Interviewer: A tryptophan sits on one strand of this site, with a glutamate on a neighbouring stretch. The target is a DUF192 domain-containing protein from Halocatena, possibly just one domain of it, and the binder is a nanobody, numbered sequentially.

Target: MRIVHESGQVLARDVEVADRTSIFGQHPSVMGRRSIPEAYALAVRFDDQQPRTVRTPLVFMSLDVCWVCDGIVEAMTTLRPLVGHGSAVADTVLEFPAGTLDDNGVTTDDRIELRTPV

Starting nanobody: QVQLVESGGGLVQAGGSLRLSCAASGRTSGIYATGWFRQAPGKEREFVAAISRSGDSTYYADSVKGRFTISRDNAKNTVYLQMNSLKPEDTAVYYCAATRVDTDDPRNLPYTYWGQGTQVTVSS

Backbone model:
Amino acid sequence: MRIVHESGQVLARDVEVADRTSIFGQHPSVMGRRSIPEAYALAVRFDDQQPRTVRTPLVFMSLDVCWVCDGIVEAMTTLRPLVGHGSAVADTVLEFPAGTLDDNGVTTDDRIELRTPV
Amino acid sequence: QVQLVESGGGLVQAGGSLRLSCAASGRTSGIYATGWFRQAPGKEREFVAAISRSGDSTYYADSVKGRFTISRDNAKNTVYLQMNSLKPEDTAVYYCAATRVDTDDPRNLPYTYWGQGTQVTVSS
């Protein structure tokens, strides 16, 4: 699976997909790590568009976070390690290594797509 | 997309009052906070005041505390800045701004939607 920006740039090639109910109180793909690979992303999918909070307890690196509704970037920010938090309305939340969004020129109101391999 | 339109600017004598309005339209339901910023000629844009969507939390720059009041009318999607006891130093273009993300104190949020600005001129 890949995350692709409207420009054709690939934001991530190693995408882990999680749902809201997979792990209570834990974020299974980034907790306890000191780094995450370039081209990695966590995608958290929801059935509806509601405020979605991301926190970084036990996250030892900065994260780029993108809140998406209907494939459109609603909000984005970079969260600090350990003490970061952010919330915005989304049906999908994307988490990347810090720098991913800025390096690829992503901004609010851009379109982003999750593509399965064909 | 969110559009913000400021109104209520103008010329006023020192000690006078003005009320600025910021009307929001478009996809407004996701807005978390709305604020006012100002920029005088040759200076950097500075924070003035902000209000959360619920209206429970208001924030002010130290230079305007006690003189300016921010409020909102959610039915009209409008935020107001009541400016009293105006000083020549308050002369600036006033911008309305909005953000969808809650990460910090509203003075430090990443505001991504901006109005065109309204001129406030305070004569001595």

How do they meet?

Designer: All structures and binding effects here are computed predictions, not laboratory measurements. The nanobody's CDR3 loop lies against the target's strands, with Val101 on that tryptophan, Trp67, and Asp102 pairing backbones with the target's Ser87. The nanobody's Arg27, in CDR1, and Arg100 form salt bridges with the glutamate, Glu74.

Interviewer: What happens with Arg27Tyr, Arg100Phe and Thr103Tyr?

Designer: Both arginines pair with the target's Glu74, while Thr103 rests on its Thr77 and Gly86. The design comes out behind in the prediction, with no reliable pose. Removing both charge partners of Glu74 may be responsible, though the bulky tyrosine at 103 could contribute.

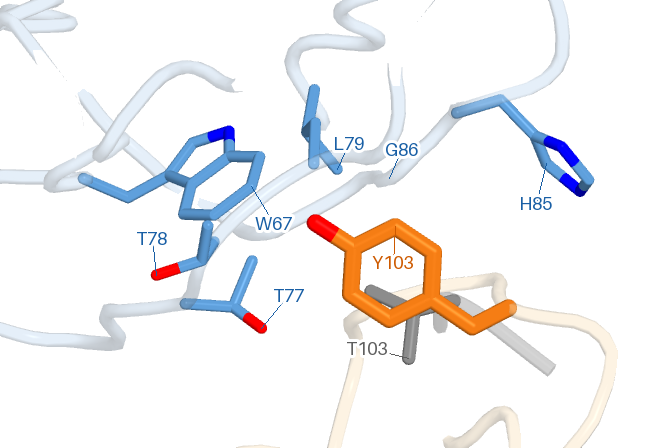
Thr103Tyr near the target's Thr77 and Gly86, with the old side chain gray, the new one orange and target residues blue. The close-ups each come from a single predicted structure, whose polar contacts are dashed; the text goes by what most predictions agree on, which may be fewer bonds.

Interviewer: And Gly30Leu, Asp104Asn and Thr112Tyr, from the same start?

Designer: The old residues only graze the target's Val89, His85 and Thr108, respectively. Predicted binding is reduced, and the nanobody's placement becomes uncertain. Such faint contacts don't explain the loss.

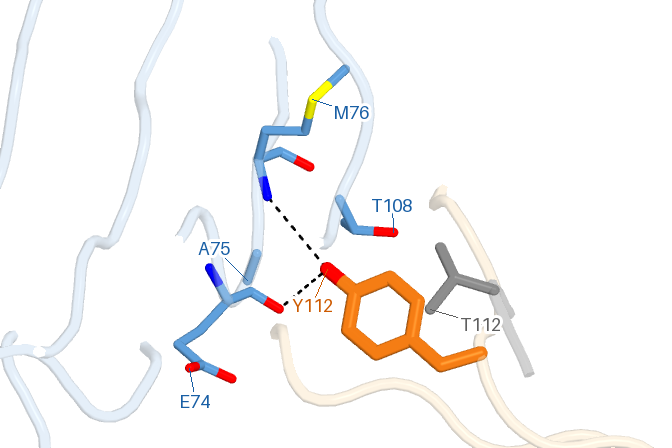
Thr112Tyr beside the target's Met76 and Thr108.

Interviewer: How about Val101Thr, Thr112Gln and Tyr113His?

Designer: Val101 packs against the target's Trp67 and Ala88, Thr112 brushes Thr108, and Tyr113 hydrogen-bonds to Asp109. This is a predicted loss, without a dependable pose. Threonine resembles valine in shape, but its hydroxyl may suit that greasy patch poorly; the other swaps could matter too.

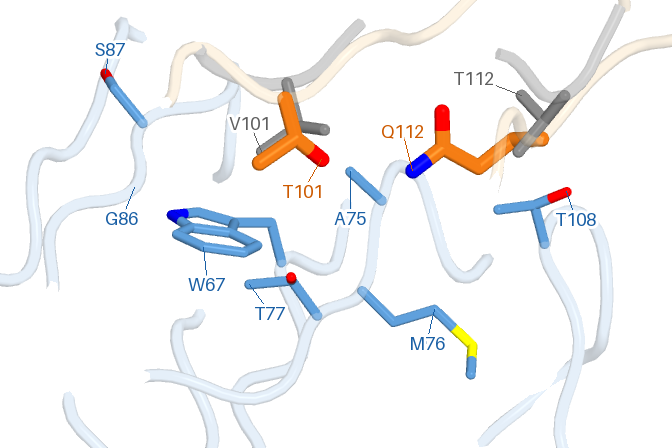
Val101Thr and Thr112Gln with the target's Trp67, Thr77 and Thr108.

Interviewer: What about Thr112Ser with Tyr113Lys?

Designer: These replace the light touch on the target's Thr108 and the hydrogen bond to Asp109. The design falls behind in the prediction and has no clear docking position. Lysine could in principle pair with aspartate, so charge alone may not substitute for the tyrosine's shape and reach.

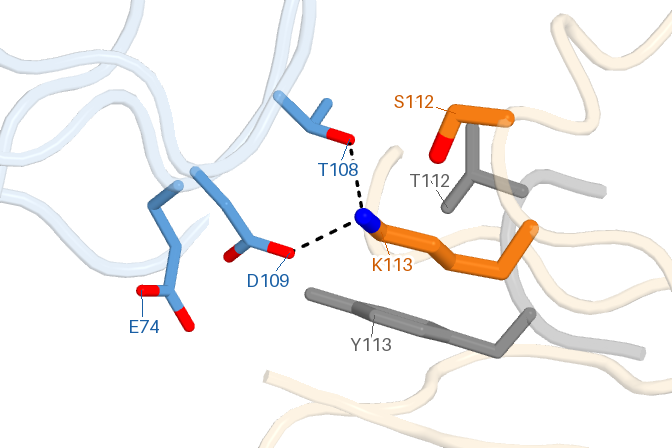
Tyr113Lys and Thr112Ser near the target's Thr108 and Asp109.

Interviewer: And Gly30Ser, Thr103Glu and Asp104Thr?

Designer: Gly30 and Asp104 skim the target's Val89 and His85, and Thr103 lies on Thr77 and Gly86. Predicted binding is reduced, with no trustworthy pose. A long, charged glutamate may fit badly against those small, neutral residues, but it isn't tested alone.

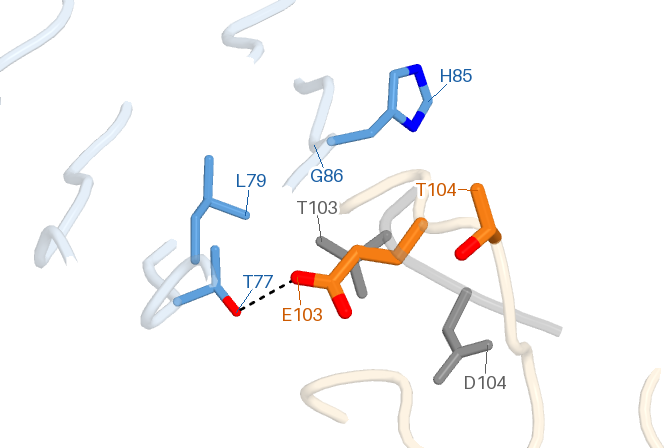
Thr103Glu and Asp104Thr near the target's Thr77, His85 and Gly86.

Interviewer: What do Asp104Arg, Thr112Ser and Tyr113Asn do?

Designer: The first two originals sit loosely by the target's His85 and Thr108, while Tyr113 bonds to Asp109. The prediction shows a loss, and the pose is unresolved. The shorter asparagine may not reach Asp109, although the charge reversal at 104 is another candidate.

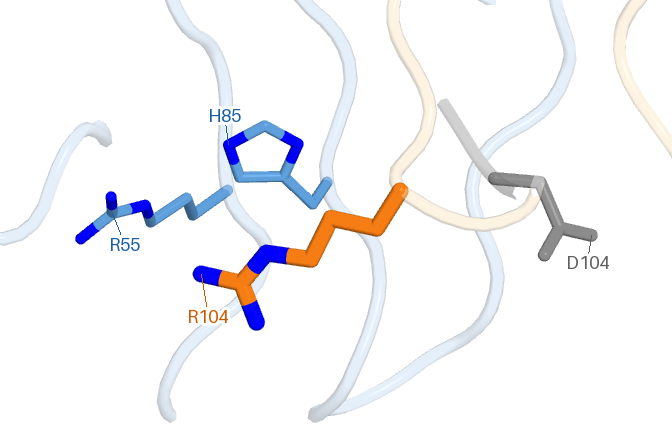
Asp104Arg with the target's Arg55 and His85.

Interviewer: How do Gly30Arg, Val101Leu and Thr103Ser fare?

Designer: Gly30 just reaches the target's Val89, Val101 contacts Trp67 and Ala88, and Thr103 covers Thr77 and Gly86. This design comes out ahead in the prediction and becomes the best design so far. Arg30 hydrogen-bonds to the target's Gln49, forms a salt bridge with Glu74 and lies against Val89. Leu101 packs on Trp67, Ala75 and Thr77, and Ser103 makes a backbone hydrogen bond to His85. The nanobody's Arg100 also picks up a salt bridge with Asp109. Arginine's reach and leucine's larger nonpolar surface plausibly help, but the three swaps share the credit.

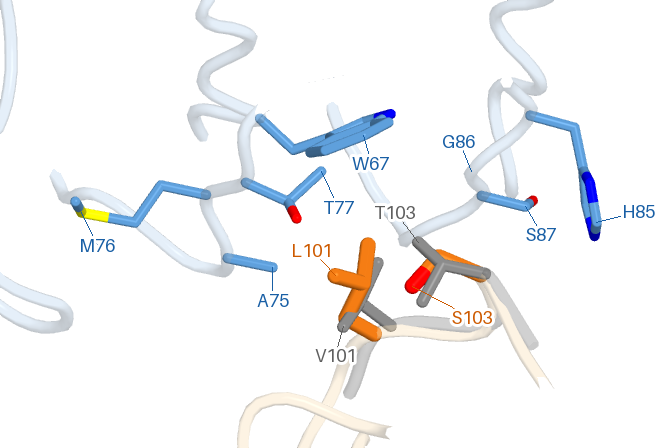
Val101Leu and Thr103Ser against the target's Trp67, Ala75, Thr77 and His85.

Interviewer: Building on that, what about Asp102His and Pro110Trp?

Designer: Asp102 pairs backbones with the target's Ser87, and Pro110 grazes Thr77. The predicted loss is large, leaving no credible pose. Backbone pairing needs no particular side chain, so I suspect added bulk, or a change in loop shape without the rigid proline.

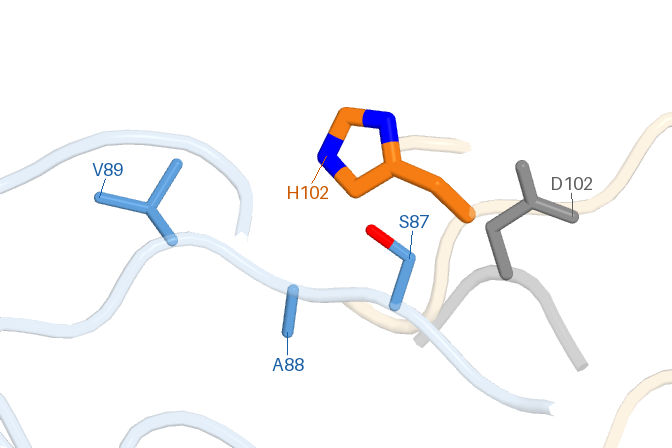
Asp102His beside the target's Ser87, Ala88 and Val89.

Interviewer: And Arg30Lys, Asp102Val and Ser103Lys?

Designer: Arg30 engages the target's Gln49, Glu74 and Val89, while Asp102 and Ser103 make backbone hydrogen bonds with Ser87 and His85. Predicted binding is reduced. Val102 keeps the backbone pairing and packs on Ser87. Lys30 lies against Cys69, Glu74 and Val89 without arginine's hydrogen bond or salt bridge, and Lys103 only brushes His85. Those missing polar contacts may account for the drop.

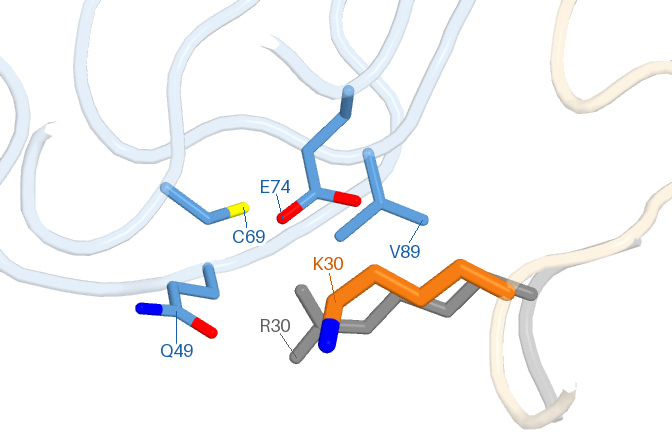
Arg30Lys among the target's Gln49, Cys69, Glu74 and Val89.

Interviewer: What comes of Arg100Lys with Asp104Gly?

Designer: Arg100 packs on the target's Glu74 and forms salt bridges with it and Asp109; Asp104 hardly meets His85. The pair brings a predicted gain, making this the best design so far. Lys100 keeps both interactions with Glu74 but drops Asp109, Gly104 still only skims His85, and Ser103 loses its backbone bond. The contacts don't explain the gain. Perhaps glycine lets the loop bend more comfortably.

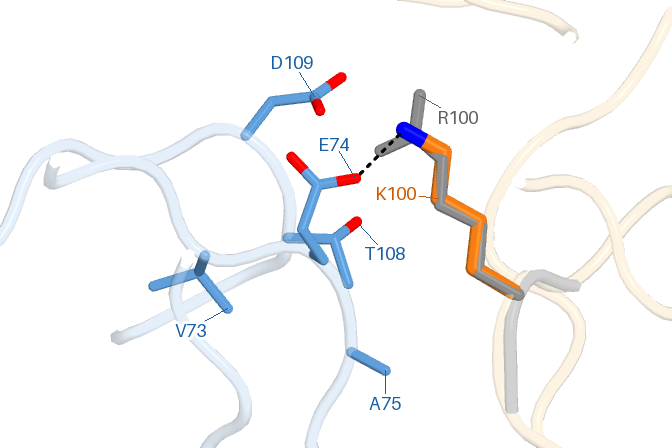
Arg100Lys near the target's Glu74 and Asp109.

Interviewer: From there, what about Leu101Asn and Pro110Ile?

Designer: Leu101 sits on the target's Trp67, Ala75 and Thr77, with Pro110 lightly against Met76 and Thr77. The design comes out far behind in the prediction and cannot be placed with confidence. A polar amide is probably a poor partner for the tryptophan patch, and losing proline may also unsettle the loop.

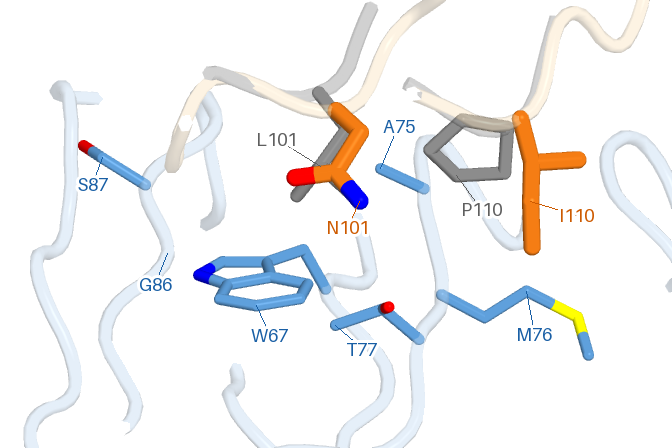
Leu101Asn and Pro110Ile, laid onto the earlier design's pose, near the target's Trp67, Met76 and Thr77.

Interviewer: And Arg30Asp, Leu101Phe and Gly104Leu?

Designer: Arg30 now contacts the target's Gln49 and Val89, Leu101 covers the Trp67 patch, and Gly104 grazes His85. Predicted binding is sharply reduced, with no convincing pose. Aspartate could be repelled by Glu74, phenylalanine could be too large, or leucine could restrict the bend at 104. These possibilities can't be separated.

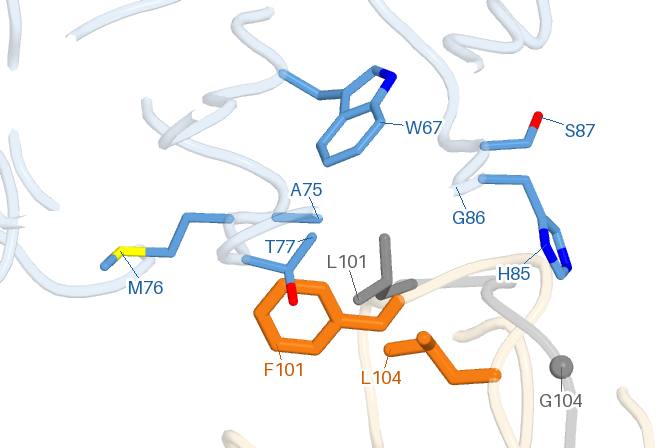
Leu101Phe and Gly104Leu, overlaid on the earlier design's pose, with the target's Trp67, Thr77 and His85.

Interviewer: How about Arg30Lys, Asp102Thr and Pro110Thr?

Designer: Arg30 bonds to the target's Gln49 and touches Val89, Asp102 pairs with and packs on Ser87, and Pro110 skims Met76 and Thr77. It is a large predicted loss, and the docking is uncertain. An earlier design held a pose with Lys30 and a similarly branched valine at 102, so suspicion leans toward losing the proline.

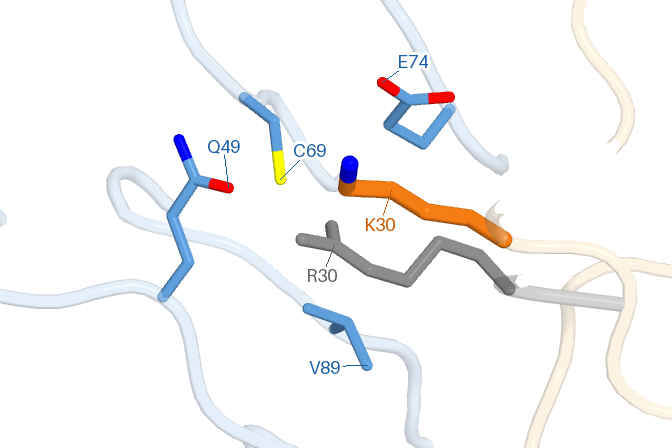
Arg30Lys with the target's Gln49, Glu74 and Val89.

Interviewer: What happens with Pro110Ser and Tyr113Ser?

Designer: Pro110 has those same faint contacts, and Tyr113 both hydrogen-bonds to and packs against the target's Asp109. This one comes out behind in the prediction. Neither serine keeps a steady contact with the target. Serine retains a hydroxyl at 113 but presumably needs tyrosine's ring to carry it far enough.

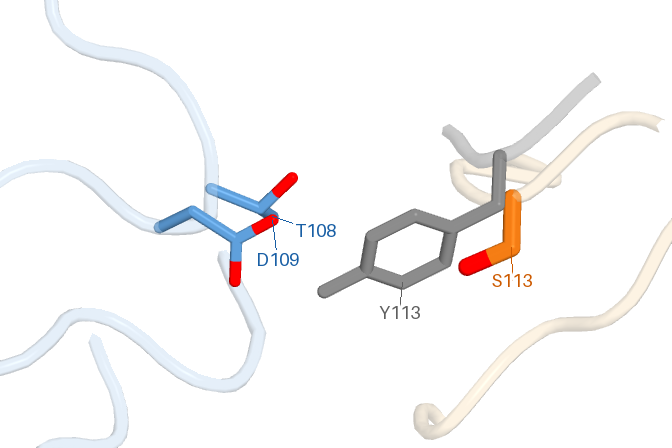
Tyr113Ser near the target's Thr108 and Asp109.

Interviewer: And Ala33Ser, Arg53Trp and Asp102Gly?

Designer: Ala33 in CDR1 and Arg53 in CDR2 have no lasting target contact, while Asp102 lies along the target's Ser87. Predicted binding is reduced. Ser33 and Trp53 stay out of the interface. Gly102 preserves the backbone pairing but loses the packing on Ser87, and Lys100 stops packing on Glu74. A floppier loop may fit less snugly, though the other swaps could act indirectly.

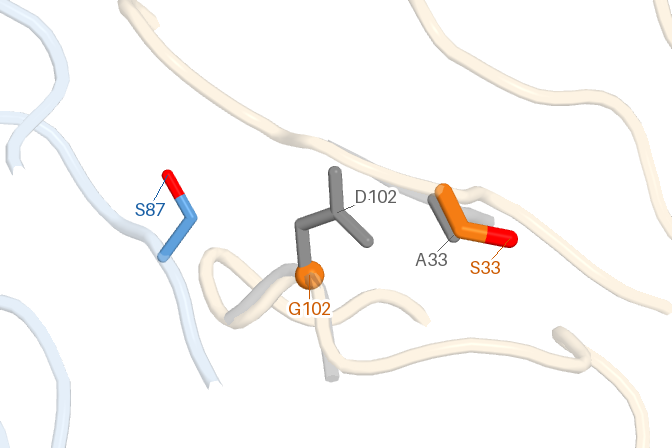
Asp102Gly and Ala33Ser, with the target's Ser87.

Interviewer: What about Ser29Asp, Pro106Leu and Thr112Ser?

Designer: Ser29 and Pro106 make no consistent target contact, and Thr112 now hydrogen-bonds to and packs on the target's Thr108. Predicted binding is improved, so this becomes the best design so far. Asp29 and Leu106 remain off the target, and Ser112 keeps only the packing. Elsewhere, Leu101 adds contact with Ser87, and Ser103 regains its backbone bond to His85. The loop may simply settle better. Thr112Ser also appears in two designs that fall behind, so it can't be assumed to drive the gain.

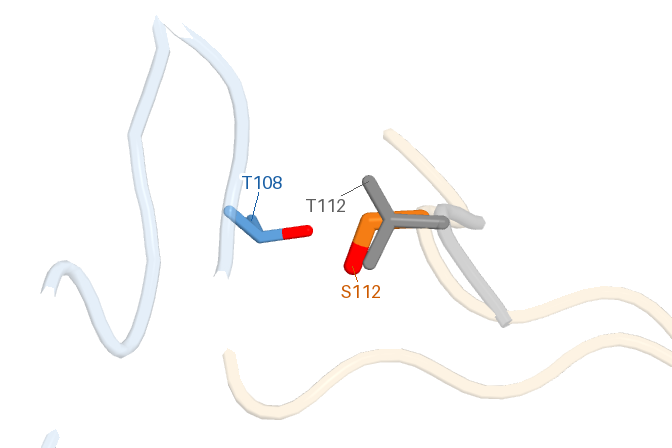
Thr112Ser beside the target's Thr108.

Interviewer: And Ser103Trp with Pro110Lys on that design?

Designer: Ser103 has its backbone bond to the target's His85, and Pro110 brushes Met76 and Thr77. The design lands far behind in the prediction, with no reliable placement. Tryptophan may crowd the strand, and lysine lacks proline's grip on loop shape.

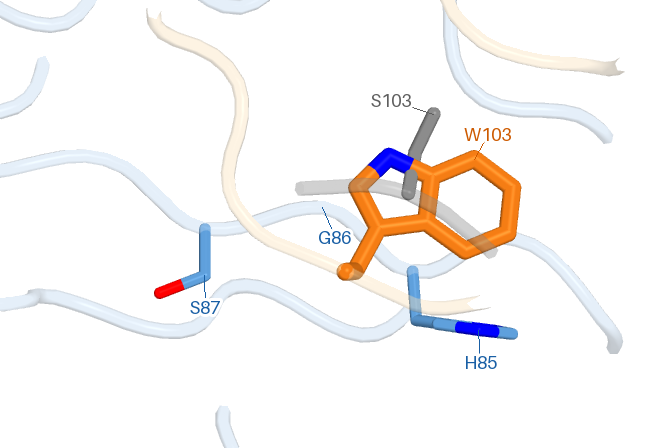
Ser103Trp near the target's His85, Gly86 and Ser87.

Interviewer: Which design is best overall?

Designer: The one carrying Ser29Asp, Gly30Arg, Arg100Lys, Val101Leu, Thr103Ser, Asp104Gly, Pro106Leu and Thr112Ser. It comes out far ahead of the start in the prediction, with moderate confidence in its interface.

Final nanobody: QVQLVESGGGLVQAGGSLRLSCAASGRTDRIYATGWFRQAPGKEREFVAAISRSGDSTYYADSVKGRFTISRDNAKNTVYLQMNSLKPEDTAVYYCAATKLDSGDLRNLPYSYWGQGTQVTVSS

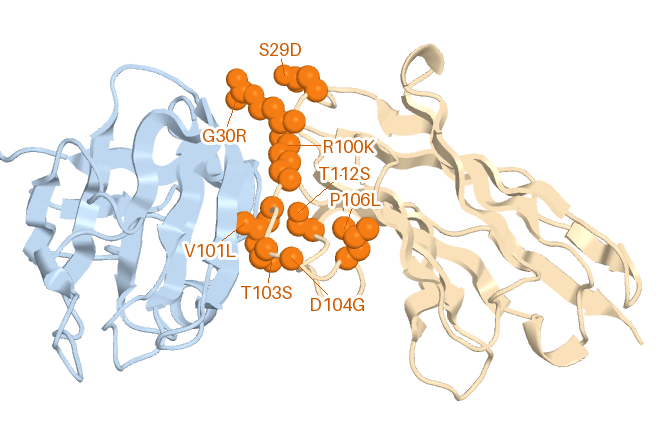
The whole final complex, with the target pale blue, the nanobody pale orange and side chains that differ from the start as orange spheres.

Interviewer: What does this target want from a binder?

Designer: The predictions favor a medium-sized nonpolar side chain, leucine, at the nanobody's position 101, covering the target's Trp67, Ala75, Thr77, Gly86 and Ser87. Next to it, they favor backbone hydrogen bonds from Asp102 to Ser87 and from a small residue at 103 to His85, with glycine following at 104.

They also favor positive side chains at 27 and 100 for the target's Glu74, and arginine at 30 for Gln49 and Val89. Tyr113 holds Asp109, Ser112 rests on Thr108, and the framework's Gln1 bonds to both Glu74 and Asp109.

The swaps to avoid appear to be polar or aromatic residues at 101, bulky or charged ones at 103, and replacements for Tyr113 or Pro110, even though that proline scarcely touches the target. Every swap comes with others, so these are patterns across the predictions, and no single residue's effect is isolated.